An antibody Fv against an HTH deoR-type domain

The target was an HTH deoR-type domain-containing protein.

Target sequence: MAVDFYKDRFTEENLKKSGLNERQIKAVIYVKEKRKITNRDYQKEFSVSRQTATRDLTELVEKKLFKLQGTGKRDISYLLRAEQMRHK

Starting Fv, numbered sequentially along each chain: VH: QVQLVQSGAEVKKPGSSVKVSCKASGGTFSDLGISWVRQAPGQGLEWMGGINPKSGSTNYAQKFQGRVTITADESTSTAYMELSSLRSEDTAVYYCARNYIMSVDDEEDVWGQGTTVTVSS VL: QSVLTQPPSVSEAPRQRVTISCSGSSSNIDDILFNWYQQLPGKAPKLLIYYNNDRPSGVSDRFSGSKSGTSASLAISGLQSEDEADYYCAALDLGTSSVVFGGGTQLTVL

All structures and outcomes here came from computed predictions, not from measurements of affinity.

The first trial made the swap heavy N59W in CDR-H2, where the asparagine only grazed the target's loop at Thr71, Gly72 and Lys73. Under this swap, the predicted interface became weaker, and the starting design remained the parent. The tryptophan packed against Thr71 and Gly72, but light Asp30 lost its contact and salt bridge with the target's Arg55. The bulky ring may have gained local contact by shifting the fit elsewhere.

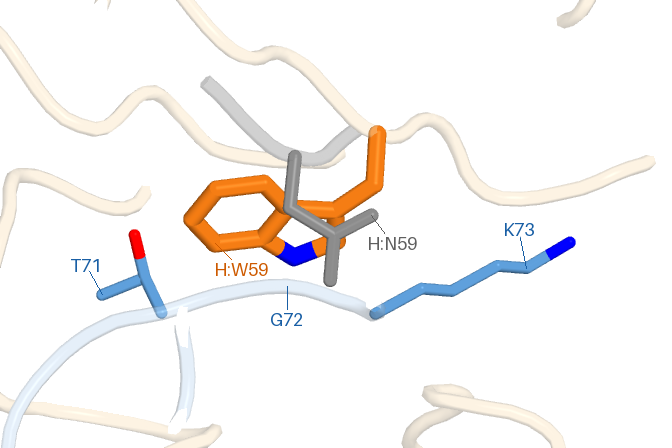
Heavy N59W beside target Thr71, Gly72 and Lys73, with the old side chain gray, the new one orange and target residues blue. These views use one predicted model apiece and draw its polar contacts as dashes; some don't hold up in repeat predictions, and the text doesn't count them.

Light L94K, in CDR-L3, replaced a leucine that rested on the target's helical Thr58. The modelled hold on the target was far looser, and the swap was dropped. No reliable binding arrangement emerged. Leucine can shield a threonine's methyl group from water, whereas lysine probably brought a charge that was costly to bury there.

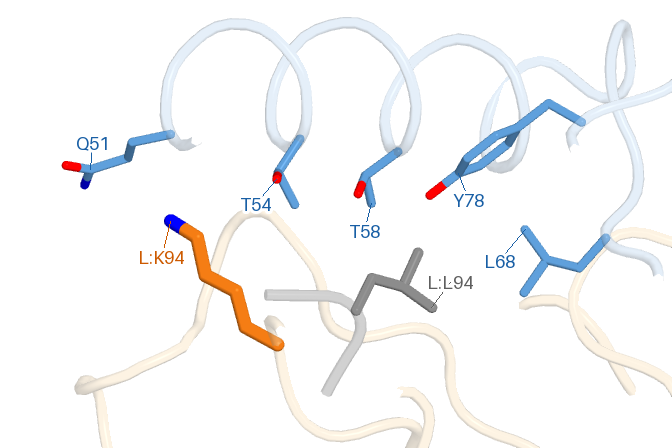
Light L94K, overlaid on the parent's pose, with target Thr54, Thr58 and Leu68.

The next trial was light S97P, also in CDR-L3. The serine lay against the target's Lys73 and hydrogen-bonded to its backbone. With proline in place, predicted binding rose, and this design became the parent. The ring packed against both Lys73 and Ile76 of the target, and heavy Asn52 gained a backbone hydrogen bond to target Thr71. Added nonpolar contact and a stiffer loop plausibly outweighed the loss of the serine's bond and of the salt bridge from light Asp30 to target Arg55.

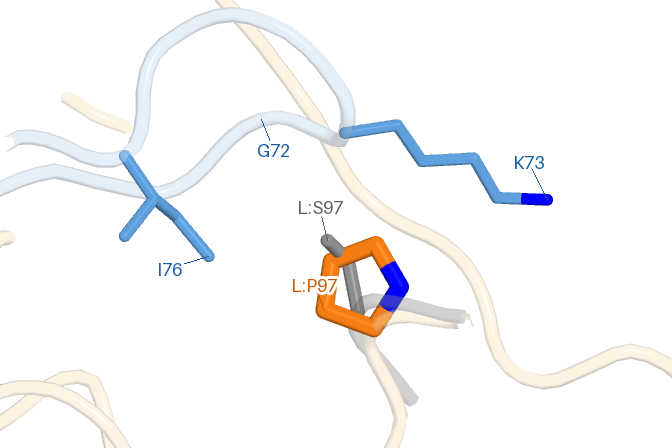
Light S97P beside target Gly72, Lys73 and Ile76.

Heavy Y100P replaced a CDR-H3 tyrosine that leaned on the target's Thr71 and hydrogen-bonded to its backbone. The computed interface became far weaker, and the parent was kept. The variant could not be placed on the target with confidence. Proline restricts the backbone and lacks an amide hydrogen, so a distorted CDR-H3 may have mattered more than the missing aromatic ring.

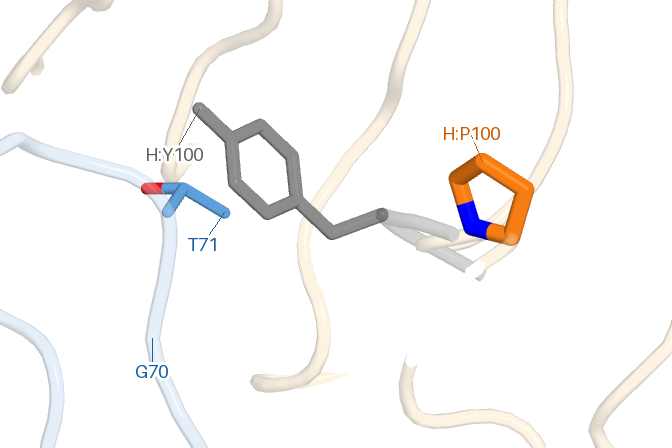
Heavy Y100P, overlaid on the parent's pose, with target Gly70 and Thr71.

Light L33N, L94R and P97Q were then tried together. Light Leu33, in CDR-L1, covered the target helix at Thr58, Val61 and Glu62; light Leu94 shared Thr58, and light Pro97 met the target's Lys73 and Ile76. The predicted hold was far looser, and all three swaps were discarded. No dependable pose was found. Three nonpolar contacts had been given polar or charged side chains, and although their effects could not be separated, arginine at light 94 echoed the earlier lysine.

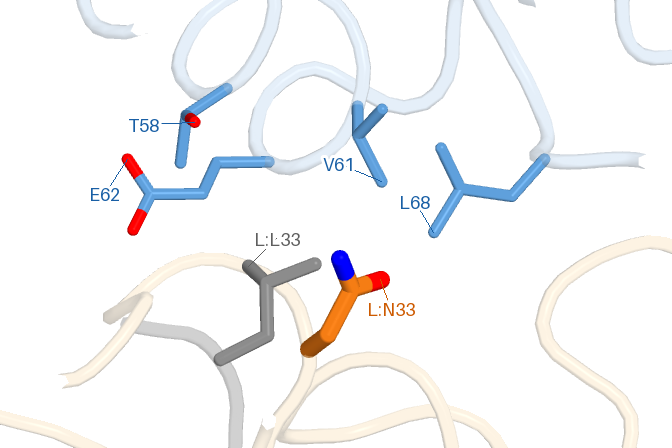
Light L33N, overlaid on the parent's pose, with target Thr58, Val61 and Glu62.

Heavy D106T changed a CDR-H3 aspartate that touched Gln84 and formed a salt bridge with Arg86, near the target's C-terminus. Predicted binding stayed about level, and the parent was unchanged. The threonine made no lasting contact. Heavy Ser103 left the target's Gln69 and Gly70, while heavy Val104 reached target Lys67. A salt bridge to a possibly mobile tail was probably worth little.

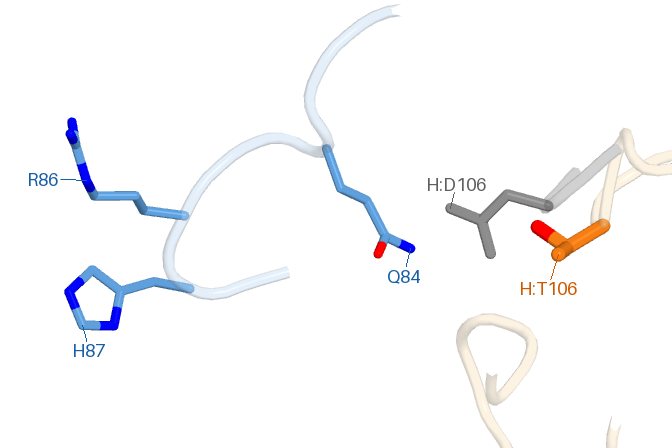
Heavy D106T with target Gln84, Arg86 and His87.

Heavy S57A and E107D came together with light D31H. Heavy Ser57, in CDR-H2, lay against the target's Asp75; heavy Glu107, in CDR-H3, had no stable partner; and light Asp31, in CDR-L1, touched target Thr54. Under these swaps, the modelled interface became stronger, and all three passed into the new parent. The alanine kept the Asp75 contact, and heavy Asp107 remained unengaged. The histidine spread over the target's Gln51, Thr54 and Arg55 and hydrogen-bonded to the Gln51 backbone, while light Asp30 recovered its salt bridge to Arg55. This wider coverage of the helix may have helped, but no swap was isolated.

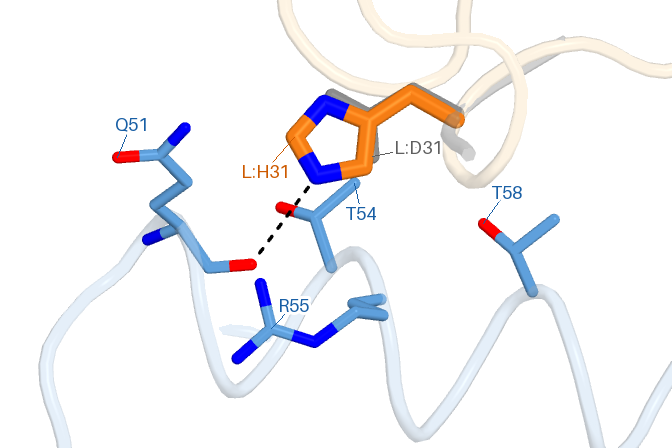
Light D31H beside target Gln51, Thr54 and Arg55.

Light D30S, H31Q and T96V followed. The first two replaced the residues holding the target's Gln51, Thr54 and Arg55, while light Thr96, in CDR-L3, only brushed target Arg50 and Lys73. The computed hold was neither tighter nor looser, so the parent stood. The serine touched Arg55 without a salt bridge, the glutamine kept only Thr54, and the valine just reached Arg50. Unless the swaps compensated for one another, neither the salt bridge nor the histidine's extra contacts were essential, which cautioned against crediting histidine for the preceding gain.

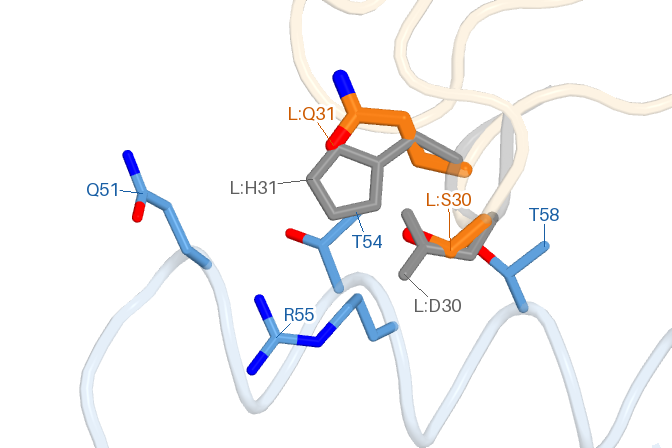
Light H31Q and D30S with target Gln51, Thr54 and Arg55.

The next trial combined heavy Y100S and S103N with light Y50F. In CDR-H3, heavy Tyr100 rested on the target's Thr71 and heavy Ser103 hydrogen-bonded to the backbone of target Gly70. Light Tyr50, a framework residue, hydrogen-bonded to target Arg81. With these swaps in place, predicted binding stayed about level, and none was kept. The serine had no persistent contact, the asparagine packed against the target's Gln69 and Gly70, and the phenylalanine scarcely reached Arg81. The ring at heavy 100 thus seemed dispensable in this setting, supporting a backbone explanation for the proline result.

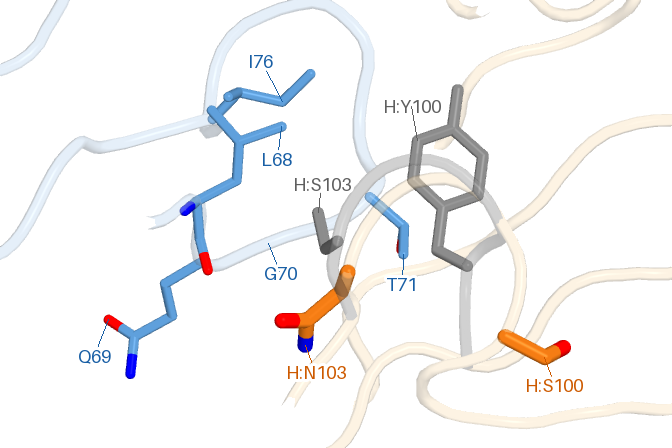
Heavy S103N and Y100S with target Gln69, Gly70 and Thr71.

Light D54E lengthened a CDR-L2 aspartate that formed salt bridges with the target's Lys64 and Arg81. The predicted interface became weaker, and the aspartate stayed. Glutamate preserved both bridges and also packed against Lys64, so the contacts did not explain the decline. Its extra flexibility or reach may have suited the site less well.

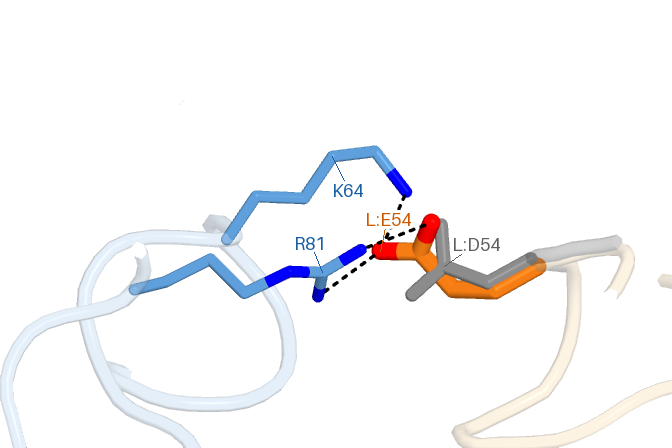
Light D54E with target Lys64 and Arg81.

Heavy L32N altered a CDR-H1 leucine in only glancing contact with the target's Leu68, Gly70 and Thr71. The modelled hold was neither tighter nor looser, and the parent was retained. The asparagine was similarly peripheral, and heavy Ile51 lost a backbone hydrogen bond to target Thr71. The position was probably too lightly engaged for its polarity to matter.

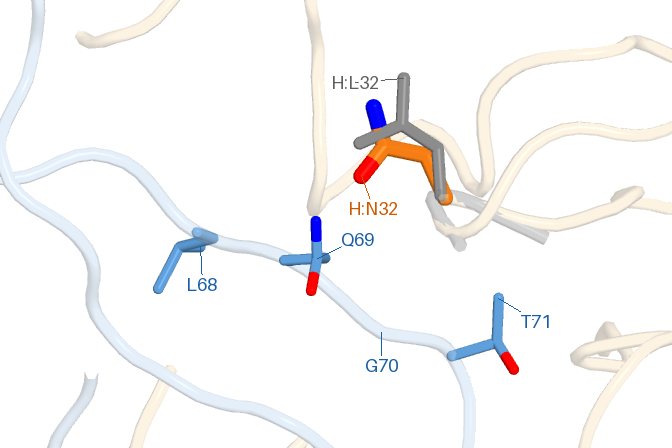
Heavy L32N with target Leu68, Gln69, Gly70 and Thr71.

Next door, heavy G33V gave a side chain to a glycine that hardly reached the target's Thr71. With valine in place, predicted binding rose, and the variant became the parent. The valine packed against the target's Gly70 and Thr71, heavy Asn59 settled onto Thr71, and light Pro97 reached target Gly72. Backbone hydrogen bonds from heavy Ile51, Asn52 and Thr58 to this target loop disappeared. Filling a gap with a compact nonpolar group apparently counted for more than those bonds.

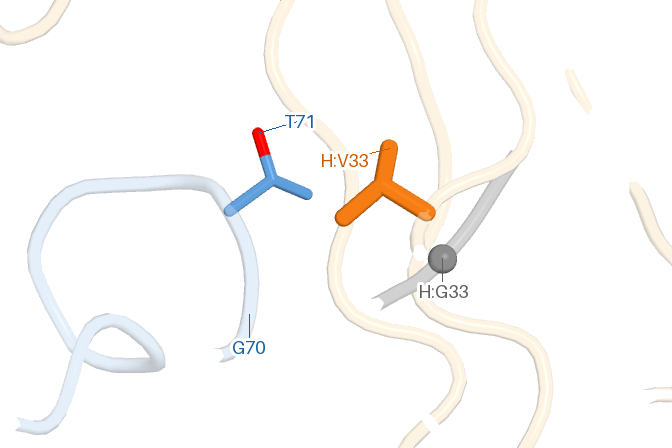
Heavy G33V beside target Gly70 and Thr71.

Light Y51L replaced a CDR-L2 tyrosine that lay across the target's Val61, Lys67 and Leu68. Its backbone hydrogen-bonded to target Lys64 and its side chain to the Leu68 backbone. Under this swap, the computed interface became weaker, and the tyrosine was kept. Leucine retained only the Val61 contact. It presumably lacked the reach to span helix and strand, and it had no hydroxyl to offer the strand's backbone.

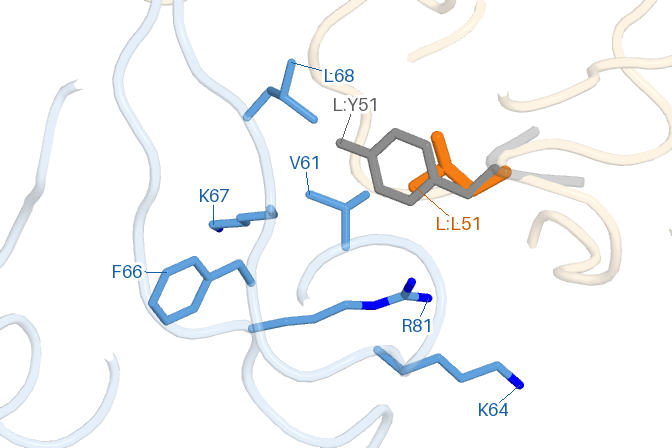
Light Y51L with target Val61, Lys64, Lys67 and Leu68.

Light D30E, L33Y and N53W were tested as a group. The aspartate touched the target's Arg55, the leucine covered target Thr58, Val61 and Glu62, and the CDR-L2 asparagine hydrogen-bonded to target Lys64. The predicted hold was far looser, and the set was dropped. No convincing complex was obtained. Every replacement was larger, so crowding was plausible, though no single swap could be blamed.

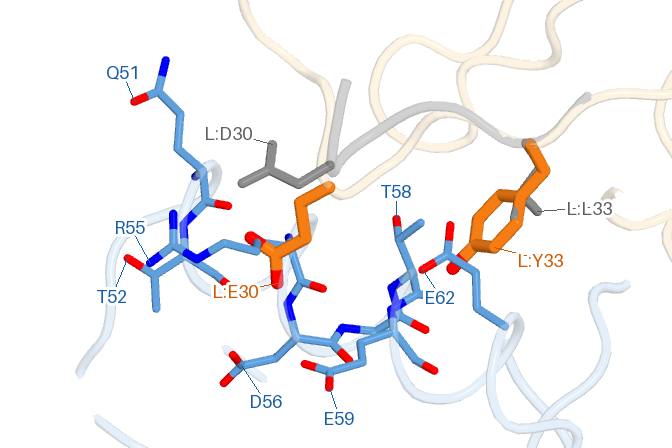
Light L33Y and D30E, overlaid on the parent's pose, with target Arg55, Thr58 and Glu62.

Heavy G50V, N52H and T58N all lay in CDR-H2. The asparagine packed against and hydrogen-bonded to the target's Asp75, while the glycine and threonine merely skirted the target loop around Thr71. With these swaps in place, modelled binding fell, and the parent stood. The histidine met Thr71 instead of Asp75, the valine stayed marginal, and heavy Asn58 made no regular contact. Heavy Ser55 and Ala57 also left Asp75, and heavy Val33 left target Gly70, although heavy Asn59 reached target Lys73. Losing the contacts around Asp75 was a likely cost.

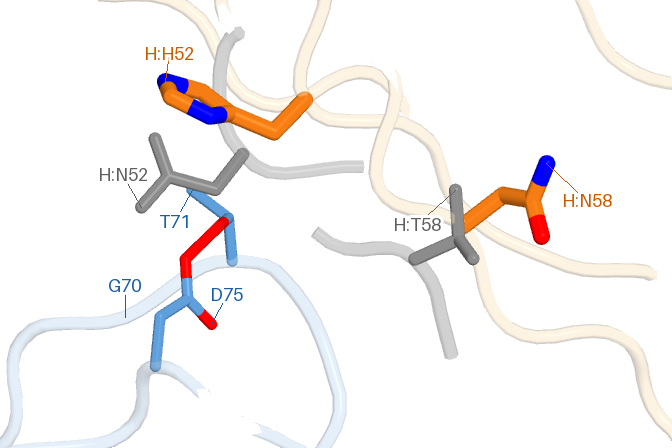
Heavy N52H and T58N with target Gly70, Thr71 and Asp75.

Heavy D106E was combined with light D30Q and Y50L. In this parent, heavy Asp106 had no consistent partner, light Asp30 touched target Arg55, and light Tyr50 hydrogen-bonded to target Arg81. The predicted interface became weaker, and the swaps were set aside. The glutamate formed a salt bridge with Arg81 and the glutamine stayed on Arg55, but the leucine lost touch with the target. Among other shifts, light Tyr51 slipped off target Lys67. Since phenylalanine had been tolerated at light 50, the ring may have supported its neighbor, though these mixed trials could not establish that.

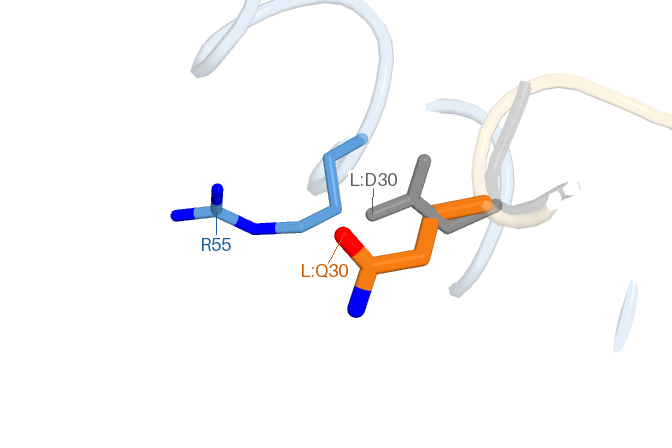
Light D30Q beside target Arg55.

Light N53K replaced the CDR-L2 asparagine that hydrogen-bonded to the target's Lys64. The computed hold was looser, and the asparagine was retained. The lysine bonded instead to the backbone of target Glu62, and light Tyr51 again lost target Lys67. A positive charge beside Lys64 was probably unwelcome.

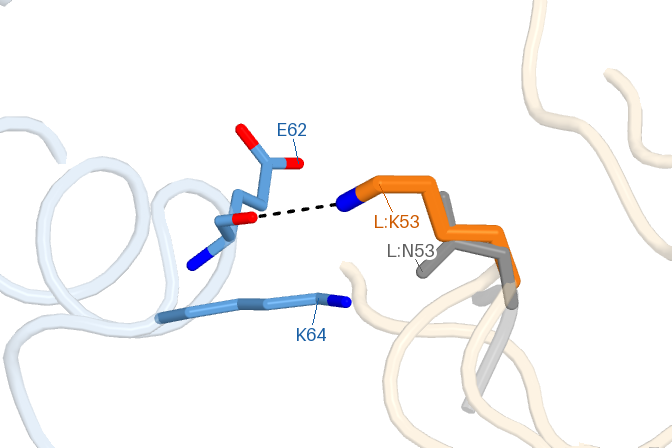
Light N53K with target Glu62 and Lys64.

The best design carried heavy G33V, S57A and E107D with light D31H and S97P. Its interface was modelled with confidence, and its predicted binding was far stronger than that of the starting Fv.

Final sequence: VH: QVQLVQSGAEVKKPGSSVKVSCKASGGTFSDLVISWVRQAPGQGLEWMGGINPKSGATNYAQKFQGRVTITADESTSTAYMELSSLRSEDTAVYYCARNYIMSVDDDEDVWGQGTTVTVSS VL: QSVLTQPPSVSEAPRQRVTISCSGSSSNIDHILFNWYQQLPGKAPKLLIYYNNDRPSGVSDRFSGSKSGTSASLAISGLQSEDEADYYCAALDLGTPSVVFGGGTQLTVL

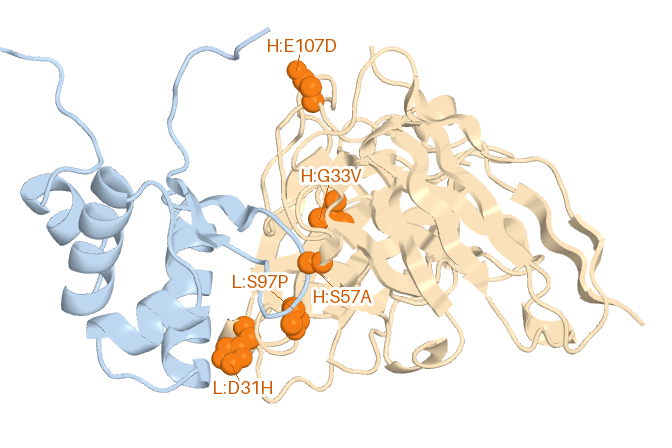
The final complex, with the target pale blue, the binder pale orange and side chains that differ from the start as orange spheres.

The predictions favored nonpolar cover for the target's Thr58 and Val61, from leucines at light 94 and, less certainly, light 33, with light Tyr51 extending to the strand at target Lys67 and Leu68. Along the target loop from Gly70 to Ile76, they favored compact side chains, valine at heavy 33 and proline at light 97.

Around that packing, the preferred partners were mostly short and polar: light Asp54 for the target's Lys64 and Arg81, light Asn53 for Lys64, and probably heavy Asn52 and Ser55 for target Asp75. Light Asn52 and Lys67 paired with target Glu62 but were never varied. Light 30 and 31 and heavy 32 and 106 appeared more forgiving. The predictions argued against positive charge at light 94 or 53, a longer acid at light 54, leucine at light 51, tryptophan at heavy 59 and proline at heavy 100.